The target is a bacterial YgjP-like metallopeptidase domain-containing protein.

Target sequence: MRKLLQNWYITHAAEKLEKKAKTYAQEIGVRPSRIKVKEFKSRWGSCSSSGEIIYNWKIIMSPNPIVDYVVVHELCHLGHQDHSKQY

Starting binder: MSEEDIKFAILIFPLLKAGAKEIKRGELGISQEELVEFLDRLDSIAKSKGLNKFSEVLEKLAELAKNGDFKSLIEEAEKNYEEAKRASQ

All structures and shifts in binding described here are computed, and none has been checked by experiment.

The first trial changes the binder's phenylalanine 8 to lysine, glutamate 22 to phenylalanine, glycine 29 to tryptophan and arginine 41 to glutamine. It is predicted to bind much more weakly, so the start remains the running best. Both new rings find contacts, but Lys8 trades packing on target Ile28 for a hydrogen bond to the target backbone, and Gln41 no longer packs against target His77, though it still hydrogen-bonds there. The lost packing may outweigh the gains.

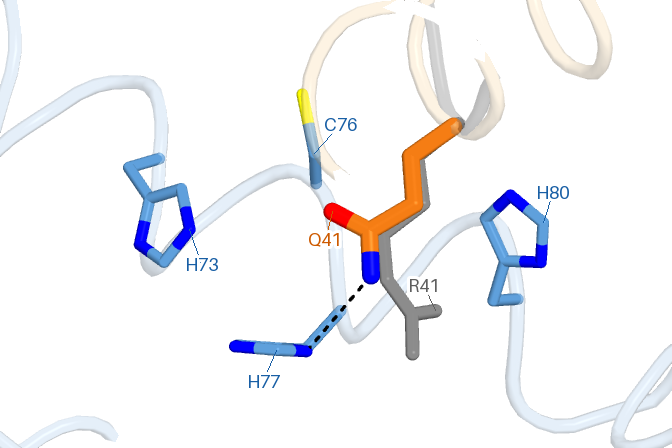
Arginine 41 to glutamine near target Cys76, His77 and His80, with the old side chain gray, the new one orange and target residues blue. In every panel, a dashed line is a polar contact in that particular model; the text goes by what most predictions agree on, which may be fewer bonds.

Trial 2 takes isoleucine 12 to phenylalanine, leucine 15 to proline and phenylalanine 38 to alanine. This ranks better, and all three are kept. On the first helix, Ile12 only grazed target Val72, whereas Phe12 lies against target Tyr24, Ile28 and Val72. Pro15 loses touch with target Tyr24 and Val72, and Ala38, on the second helix, gives up most of the old ring's contacts. The two smaller residues may make room for Phe12 on this hydrophobic patch.

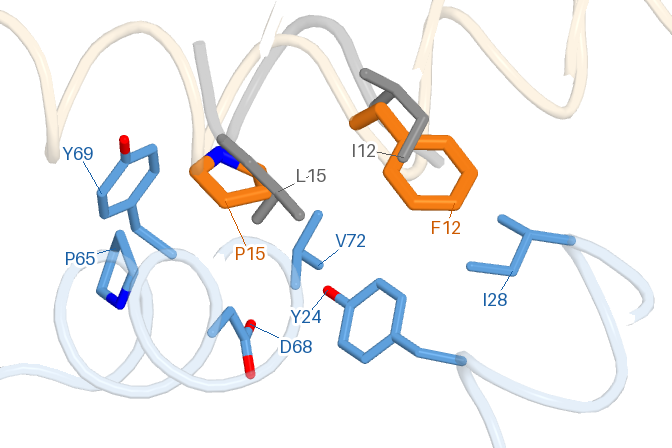
Leucine 15 to proline and isoleucine 12 to phenylalanine, with target Tyr24, Ile28, Tyr69 and Val72.

Next come lysine 7 to arginine, glutamate 22 to aspartate, leucine 35 to phenylalanine and glutamate 37 to isoleucine. The modelled interaction gets weaker. Arg7 preserves the salt bridge to target Glu27, but the shorter Asp22 scarcely reaches target Ile66. Binder Leu16 and Ile23 also come off target Tyr69, perhaps displaced by the bulkier Phe35.

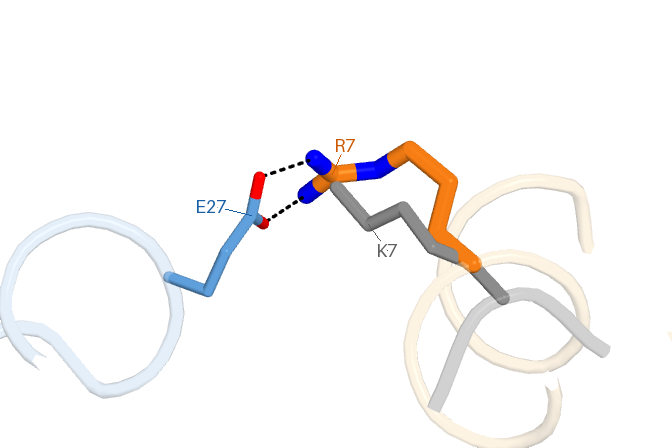
Lysine 7 to arginine beside target Glu27.

Trial 4 combines leucine 11 to valine, alanine 18 to valine, leucine 35 to serine and serine 44 to alanine. It ranks far worse, and the binder cannot be placed reliably. Leu11 rested on target Glu27 and Leu35 on target Tyr69, so shortening both plausibly removes support from two helices at once.

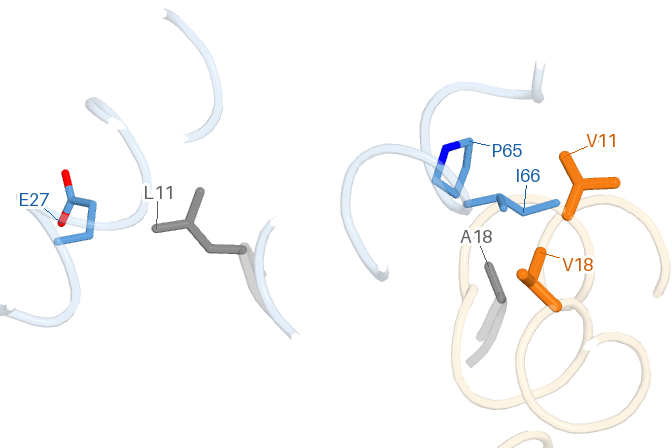
Leucine 11 to valine and alanine 18 to valine, overlaid on the earlier pose by target Glu27, Pro65 and Ile66.

Changing lysine 7 to arginine, isoleucine 23 to valine and isoleucine 30 to alanine in trial 5 is expected to hurt badly. The salt bridge again survives. However, Val23 no longer reaches target Tyr69, and Ala30, in the loop after the first helix, lets go of target Tyr69 and His73. Binder Leu28 leaves that tyrosine too, suggesting that its ring loses too much hydrophobic cover.

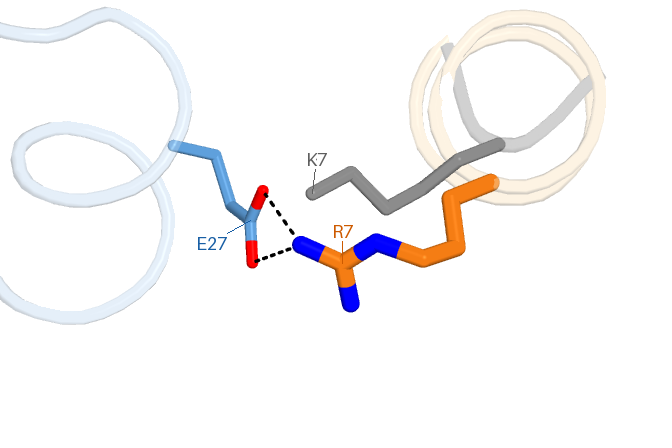
Lysine 7 to arginine, facing target Glu27.

In trial 6, leucine 16 goes to isoleucine, glycine 19 to serine, leucine 35 to valine and lysine 49 to methionine. Predicted binding is much weaker, with no dependable arrangement of the complex. Both leucines lay against target Tyr69, and Lys49 against target Ile28. The beta-branched replacements suit helices less well and may fit the tyrosine poorly.

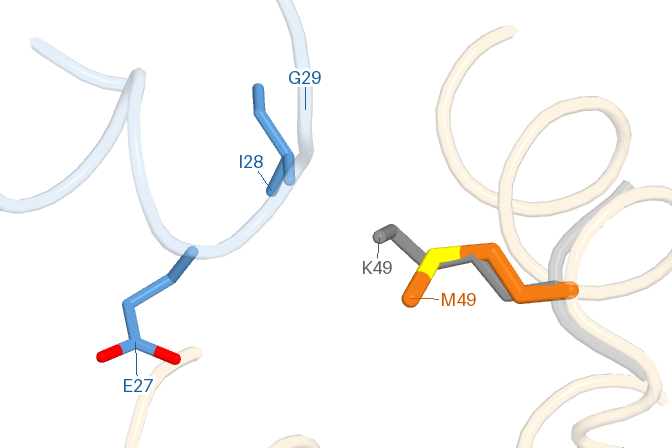
Lysine 49 to methionine, superimposed on the earlier pose near target Glu27, Ile28 and Gly29.

Trial 7 changes phenylalanine 8 to isoleucine, glycine 19 to tryptophan, isoleucine 23 to tyrosine and serine 44 to lysine. The design ranks far worse and its placement is uncertain. Binder positions 19 and 23 both face target Tyr69, so two large rings there could simply crowd it.

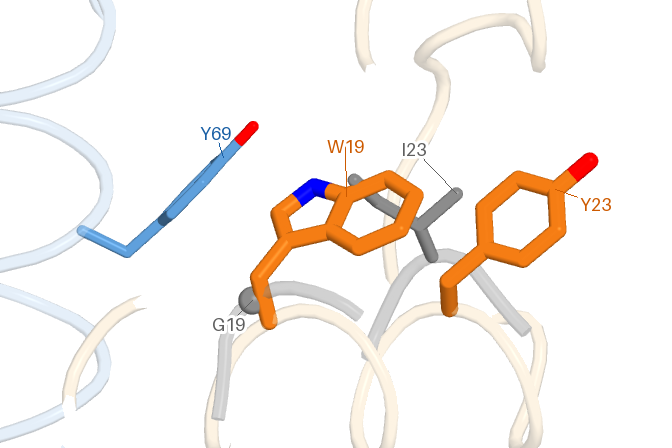
Glycine 19 to tryptophan and isoleucine 23 to tyrosine, laid onto the earlier pose around target Tyr69.

Trial 8 brings phenylalanine 8 to tryptophan, glycine 19 to alanine, isoleucine 23 to valine and glutamate 63 to serine. It is predicted to bind more tightly and becomes the running best. Where Phe8 merely brushed target Glu27, Trp8 hydrogen-bonds to it and packs against both it and target Ile28. Ala19 puts a methyl group on target Tyr69 and should favor the helix, possibly making up for the contact Val23 loses. Ser63 makes no lasting contact.

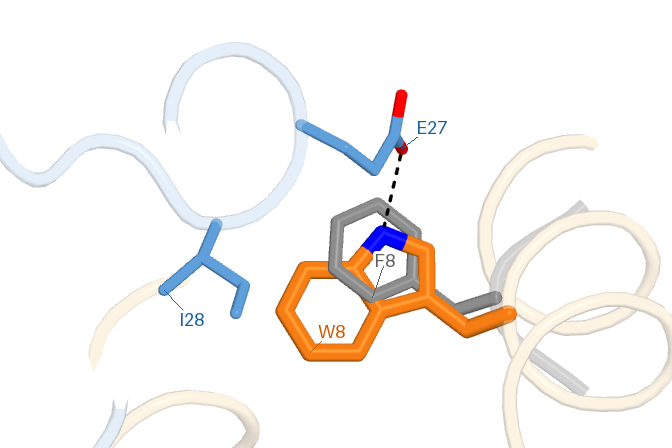
Phenylalanine 8 to tryptophan beside target Glu27 and Ile28.

With proline 14 to phenylalanine, isoleucine 30 to methionine, glutamate 37 to threonine and lysine 49 to methionine, the modelled interaction gets far weaker. No trustworthy complex emerges. Pro14 and Glu37 were marginal at the interface, so suspicion falls on replacing Ile30 at target Tyr69 or Lys49 at target Ile28, though neither is tested alone.

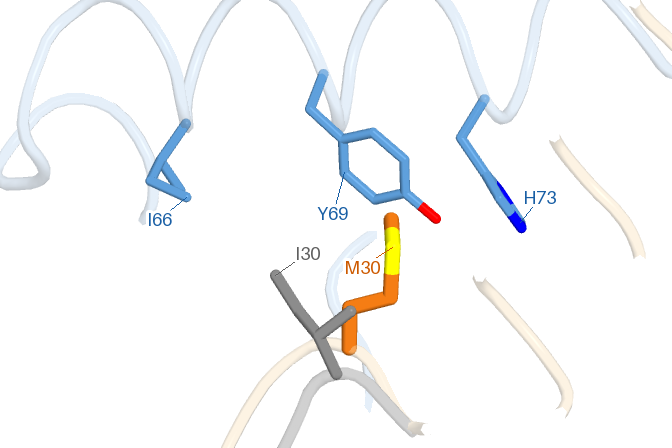
Isoleucine 30 to methionine, overlaid on the earlier pose with target Ile66, Tyr69 and His73.

Trial 10 alters the second helix: glutamate 34 to leucine, leucine 35 to glycine and alanine 38 to isoleucine. It ranks far worse. Leu34 and Ile38 both gain packing on target Tyr69, but Gly35 loses it, and binder Ile45 lifts off target Cys76 and Gly79. Glycine probably loosens the helix, while the larger Ile38 may push it outward.

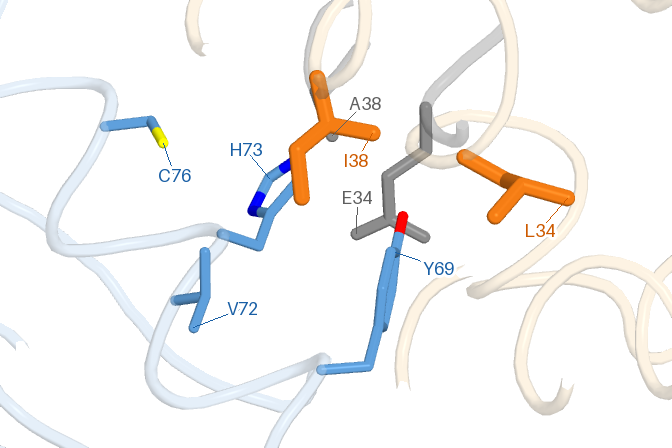
Alanine 38 to isoleucine and glutamate 34 to leucine, with target Tyr69, Val72 and His73.

Then leucine 11 goes to lysine, phenylalanine 12 to valine, leucine 16 to phenylalanine and lysine 49 to arginine. Together they are expected to hurt severely. Val12 only skims target Ile28, where Phe12 spanned target Tyr24, Ile28 and Val72, and Arg49 swaps packing on that isoleucine for a hydrogen bond to its backbone. Phe16 does reach target Val72, but apparently cannot compensate for the exposed patch.

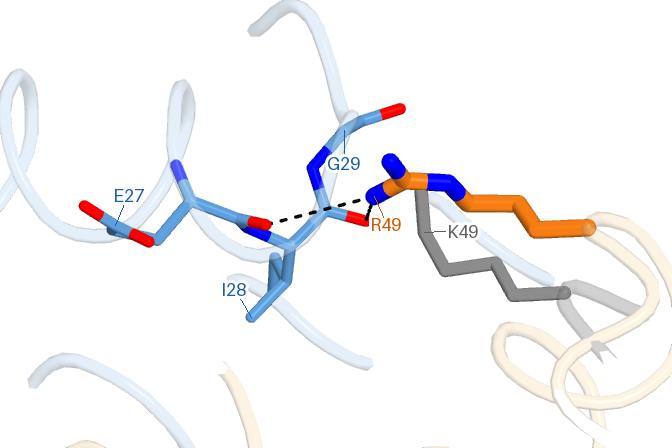
Lysine 49 to arginine near target Glu27, Ile28 and Gly29.

Trial 12 takes tryptophan 8 to phenylalanine, glutamine 32 to arginine, glutamate 34 to glycine and alanine 62 to isoleucine. Predicted binding is about the same, and the running best stands. Phe8 loses tryptophan's hydrogen bond and packing, while the Gly34 backbone gains a hydrogen bond to target Tyr69. These effects may cancel, since Arg32 and Ile62 stay clear of the target.

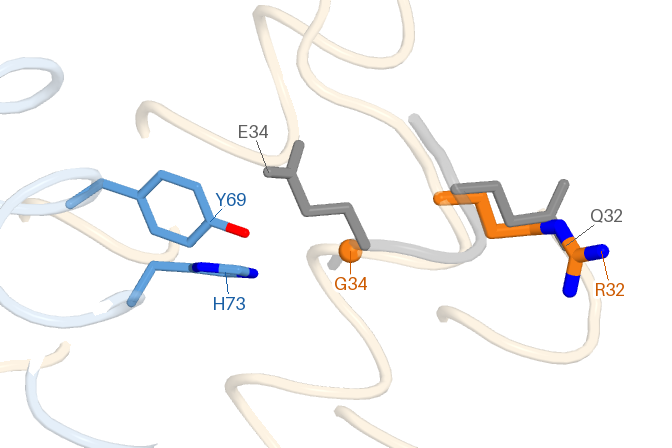
Glutamate 34 to glycine and glutamine 32 to arginine, with target Tyr69 and His73.

Trial 13 changes lysine 7 to leucine, alanine 19 to serine, alanine 38 to threonine and lysine 49 to methionine. This variant is predicted to bind far more weakly and has no convincing placement. Leucine cannot form the salt bridge with target Glu27, and hydroxyl groups may be unwelcome where the two alanines sat against target Tyr69.

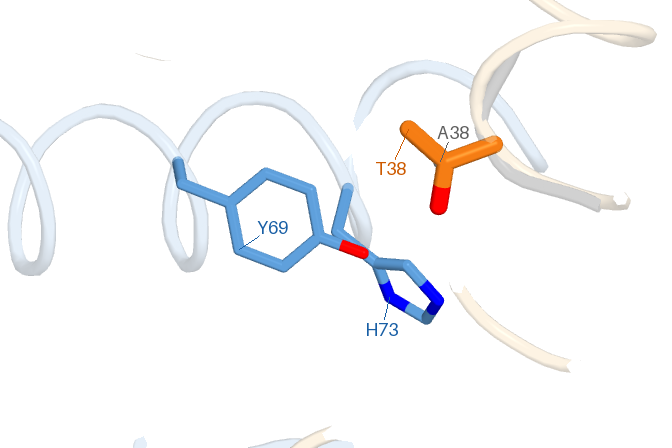
Alanine 38 to threonine, superimposed on the earlier pose beside target Tyr69 and His73.

The next set is phenylalanine 12 to isoleucine, proline 15 to alanine, alanine 18 to arginine and arginine 41 to methionine. It ranks far worse, leaving no reliable contacts to read. Losing the Phe12 ring is one likely cost, and arginine may be too large and polar for the spot Ala18 occupied against target Pro65 and Ile66.

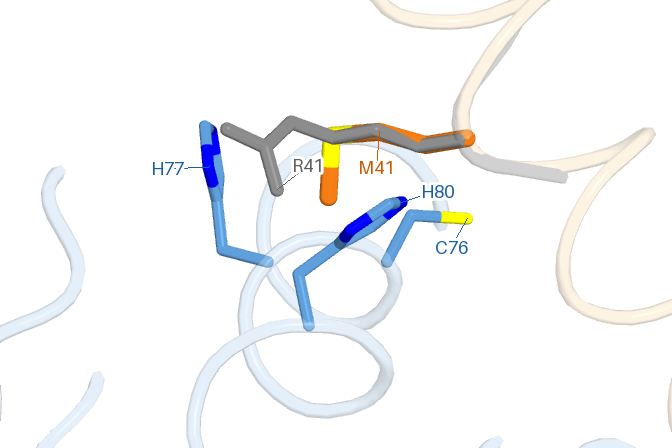
Arginine 41 to methionine, laid onto the earlier pose by target Cys76, His77 and His80.

In trial 15, proline 15 to leucine, glutamine 32 to arginine and serine 63 to glutamate leave the modelled interaction essentially unchanged, and none is kept. Leu15 adds target Tyr24 and Pro65 to the contacts proline made, but binder Trp8 loses its hydrogen bond to target Glu27. Neither Pro15 nor Ser63 therefore looks essential to the earlier gains.

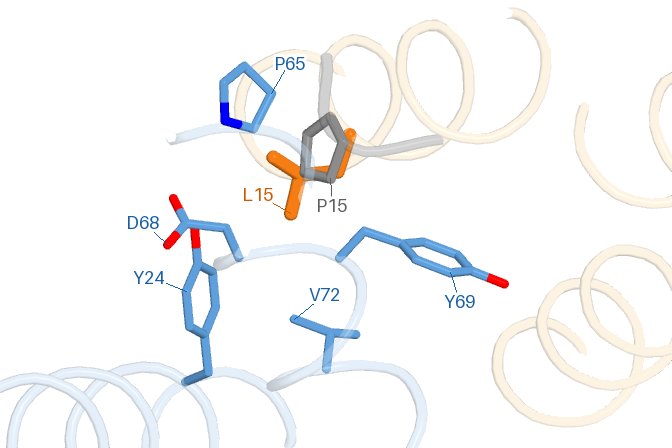
Proline 15 to leucine among target Tyr24, Pro65, Asp68 and Tyr69.

Trial 16 changes tryptophan 8 to proline, proline 15 to alanine and arginine 41 to methionine, and is expected to hurt. Ala15 still lies on target Asp68 and Tyr69. Pro8, however, gives up nearly everything tryptophan did, and Met41 keeps arginine's packing without its hydrogen bond to target His77. Either loss could account for the decline.

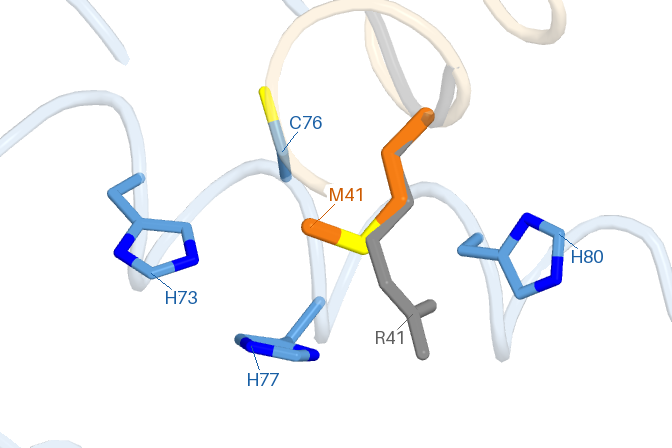
Arginine 41 to methionine beside target Cys76, His77 and His80.

Trial 17 takes glutamate 4 to glutamine, glutamate 34 to glycine, glutamate 37 to aspartate and phenylalanine 70 to leucine. The modelled interaction gets stronger, and all four are carried forward. Gln4 removes a negative charge near target Glu27, presumably easing repulsion. The backbones of Gly34 and Leu35 hydrogen-bond to target Tyr69, and Asp37 to target His73, whereas Glu37 hardly met the target. Leu70 makes no stable contact, and the credit cannot be divided among the four.

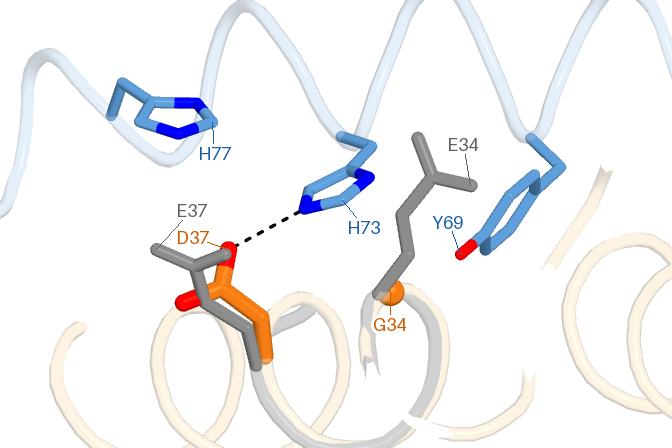
Glutamate 34 to glycine and glutamate 37 to aspartate, with target Tyr69, His73 and His77.

Leucine 16 to isoleucine, isoleucine 30 to tyrosine and isoleucine 45 to aspartate follow. Binding is predicted to be much weaker, and the complex is poorly defined. Ile45 lay against target Ile28, Cys76 and Gly79, where burying a carboxylate is likely costly. Tyr30 may also overfill the space beside target Ile66 and Tyr69.

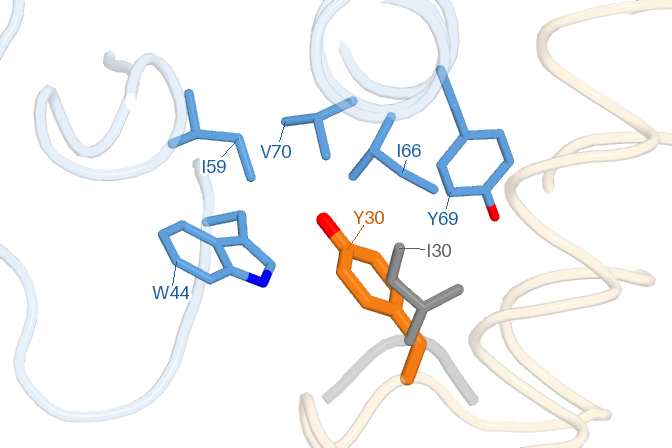
Isoleucine 30 to tyrosine, overlaid on the earlier pose near target Trp44, Ile66 and Tyr69.

Trial 19 changes leucine 16 to histidine, alanine 19 to proline, leucine 35 to arginine and leucine 42 to phenylalanine. It ranks far worse, without a credible binding position. The first three sites all packed around target Tyr69, and polar side chains plus a helix-breaking proline would probably disrupt that enclosure. Phe42 adds bulk where leucine met target Cys76.

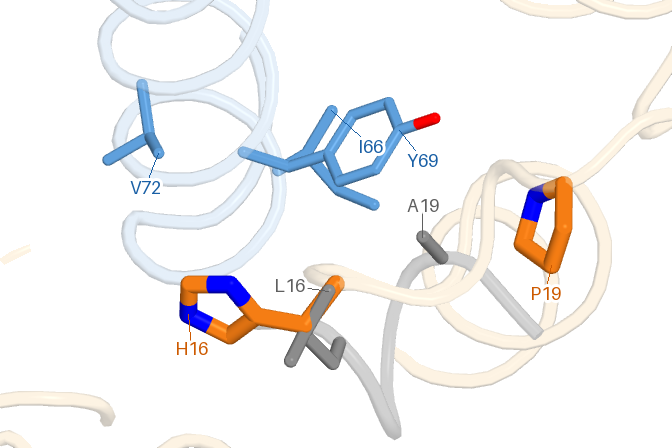
Leucine 16 to histidine and alanine 19 to proline, laid onto the earlier pose with target Ile66, Tyr69 and Val72.

The best design overall is that of trial 17, which also carries the changes from trials 2 and 8. It ranks far better than the start, and its interface is predicted with confidence.

Final binder: MSEQDIKWAILFFPPLKAAAKEVKRGELGISQEGLVDALDRLDSIAKSKGLNKFSEVLEKLASLAKNGDLKSLIEEAEKNYEEAKRASQ

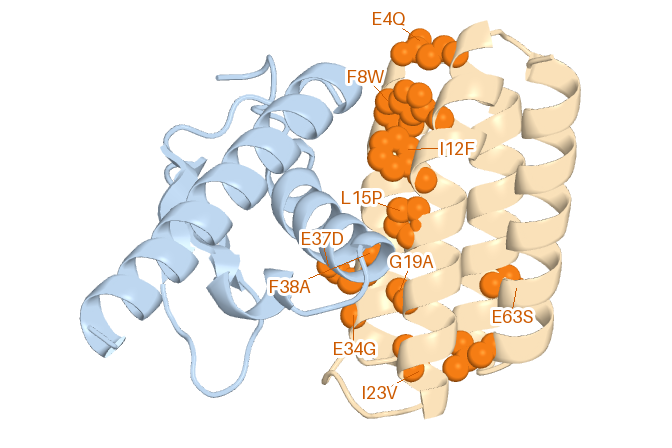
The whole final complex, with the target pale blue, the binder pale orange and side chains that differ from the start as orange spheres.

The predictions favor a binder that surrounds target Tyr69 with closely fitting nonpolar groups: leucines at 16 and 35, isoleucine at 30, and alanines at 19 and 38, with backbone hydrogen bonds from Gly34 and Leu35. They also favor an aromatic ring at binder position 12 across target Tyr24, Ile28 and Val72, supported by Trp8 or phenylalanine nearby and by Ile45 and Lys49. Binder Ala18 fits against target Pro65 and Ile66, while position 15 accepts proline or leucine.

Around this core, the preferred polar pattern is binder Lys7 and a neutral residue 4 near target Glu27, binder Asp37 at target His73, and binder Arg41 along target Cys76 and His77. The predictions argue against shrinking binder residues 12, 30 or 35, putting bulky or polar groups at 19, burying a charge at 45, or replacing Lys49. Because every trial bundles several changes, these preferences are inferences from recurring patterns.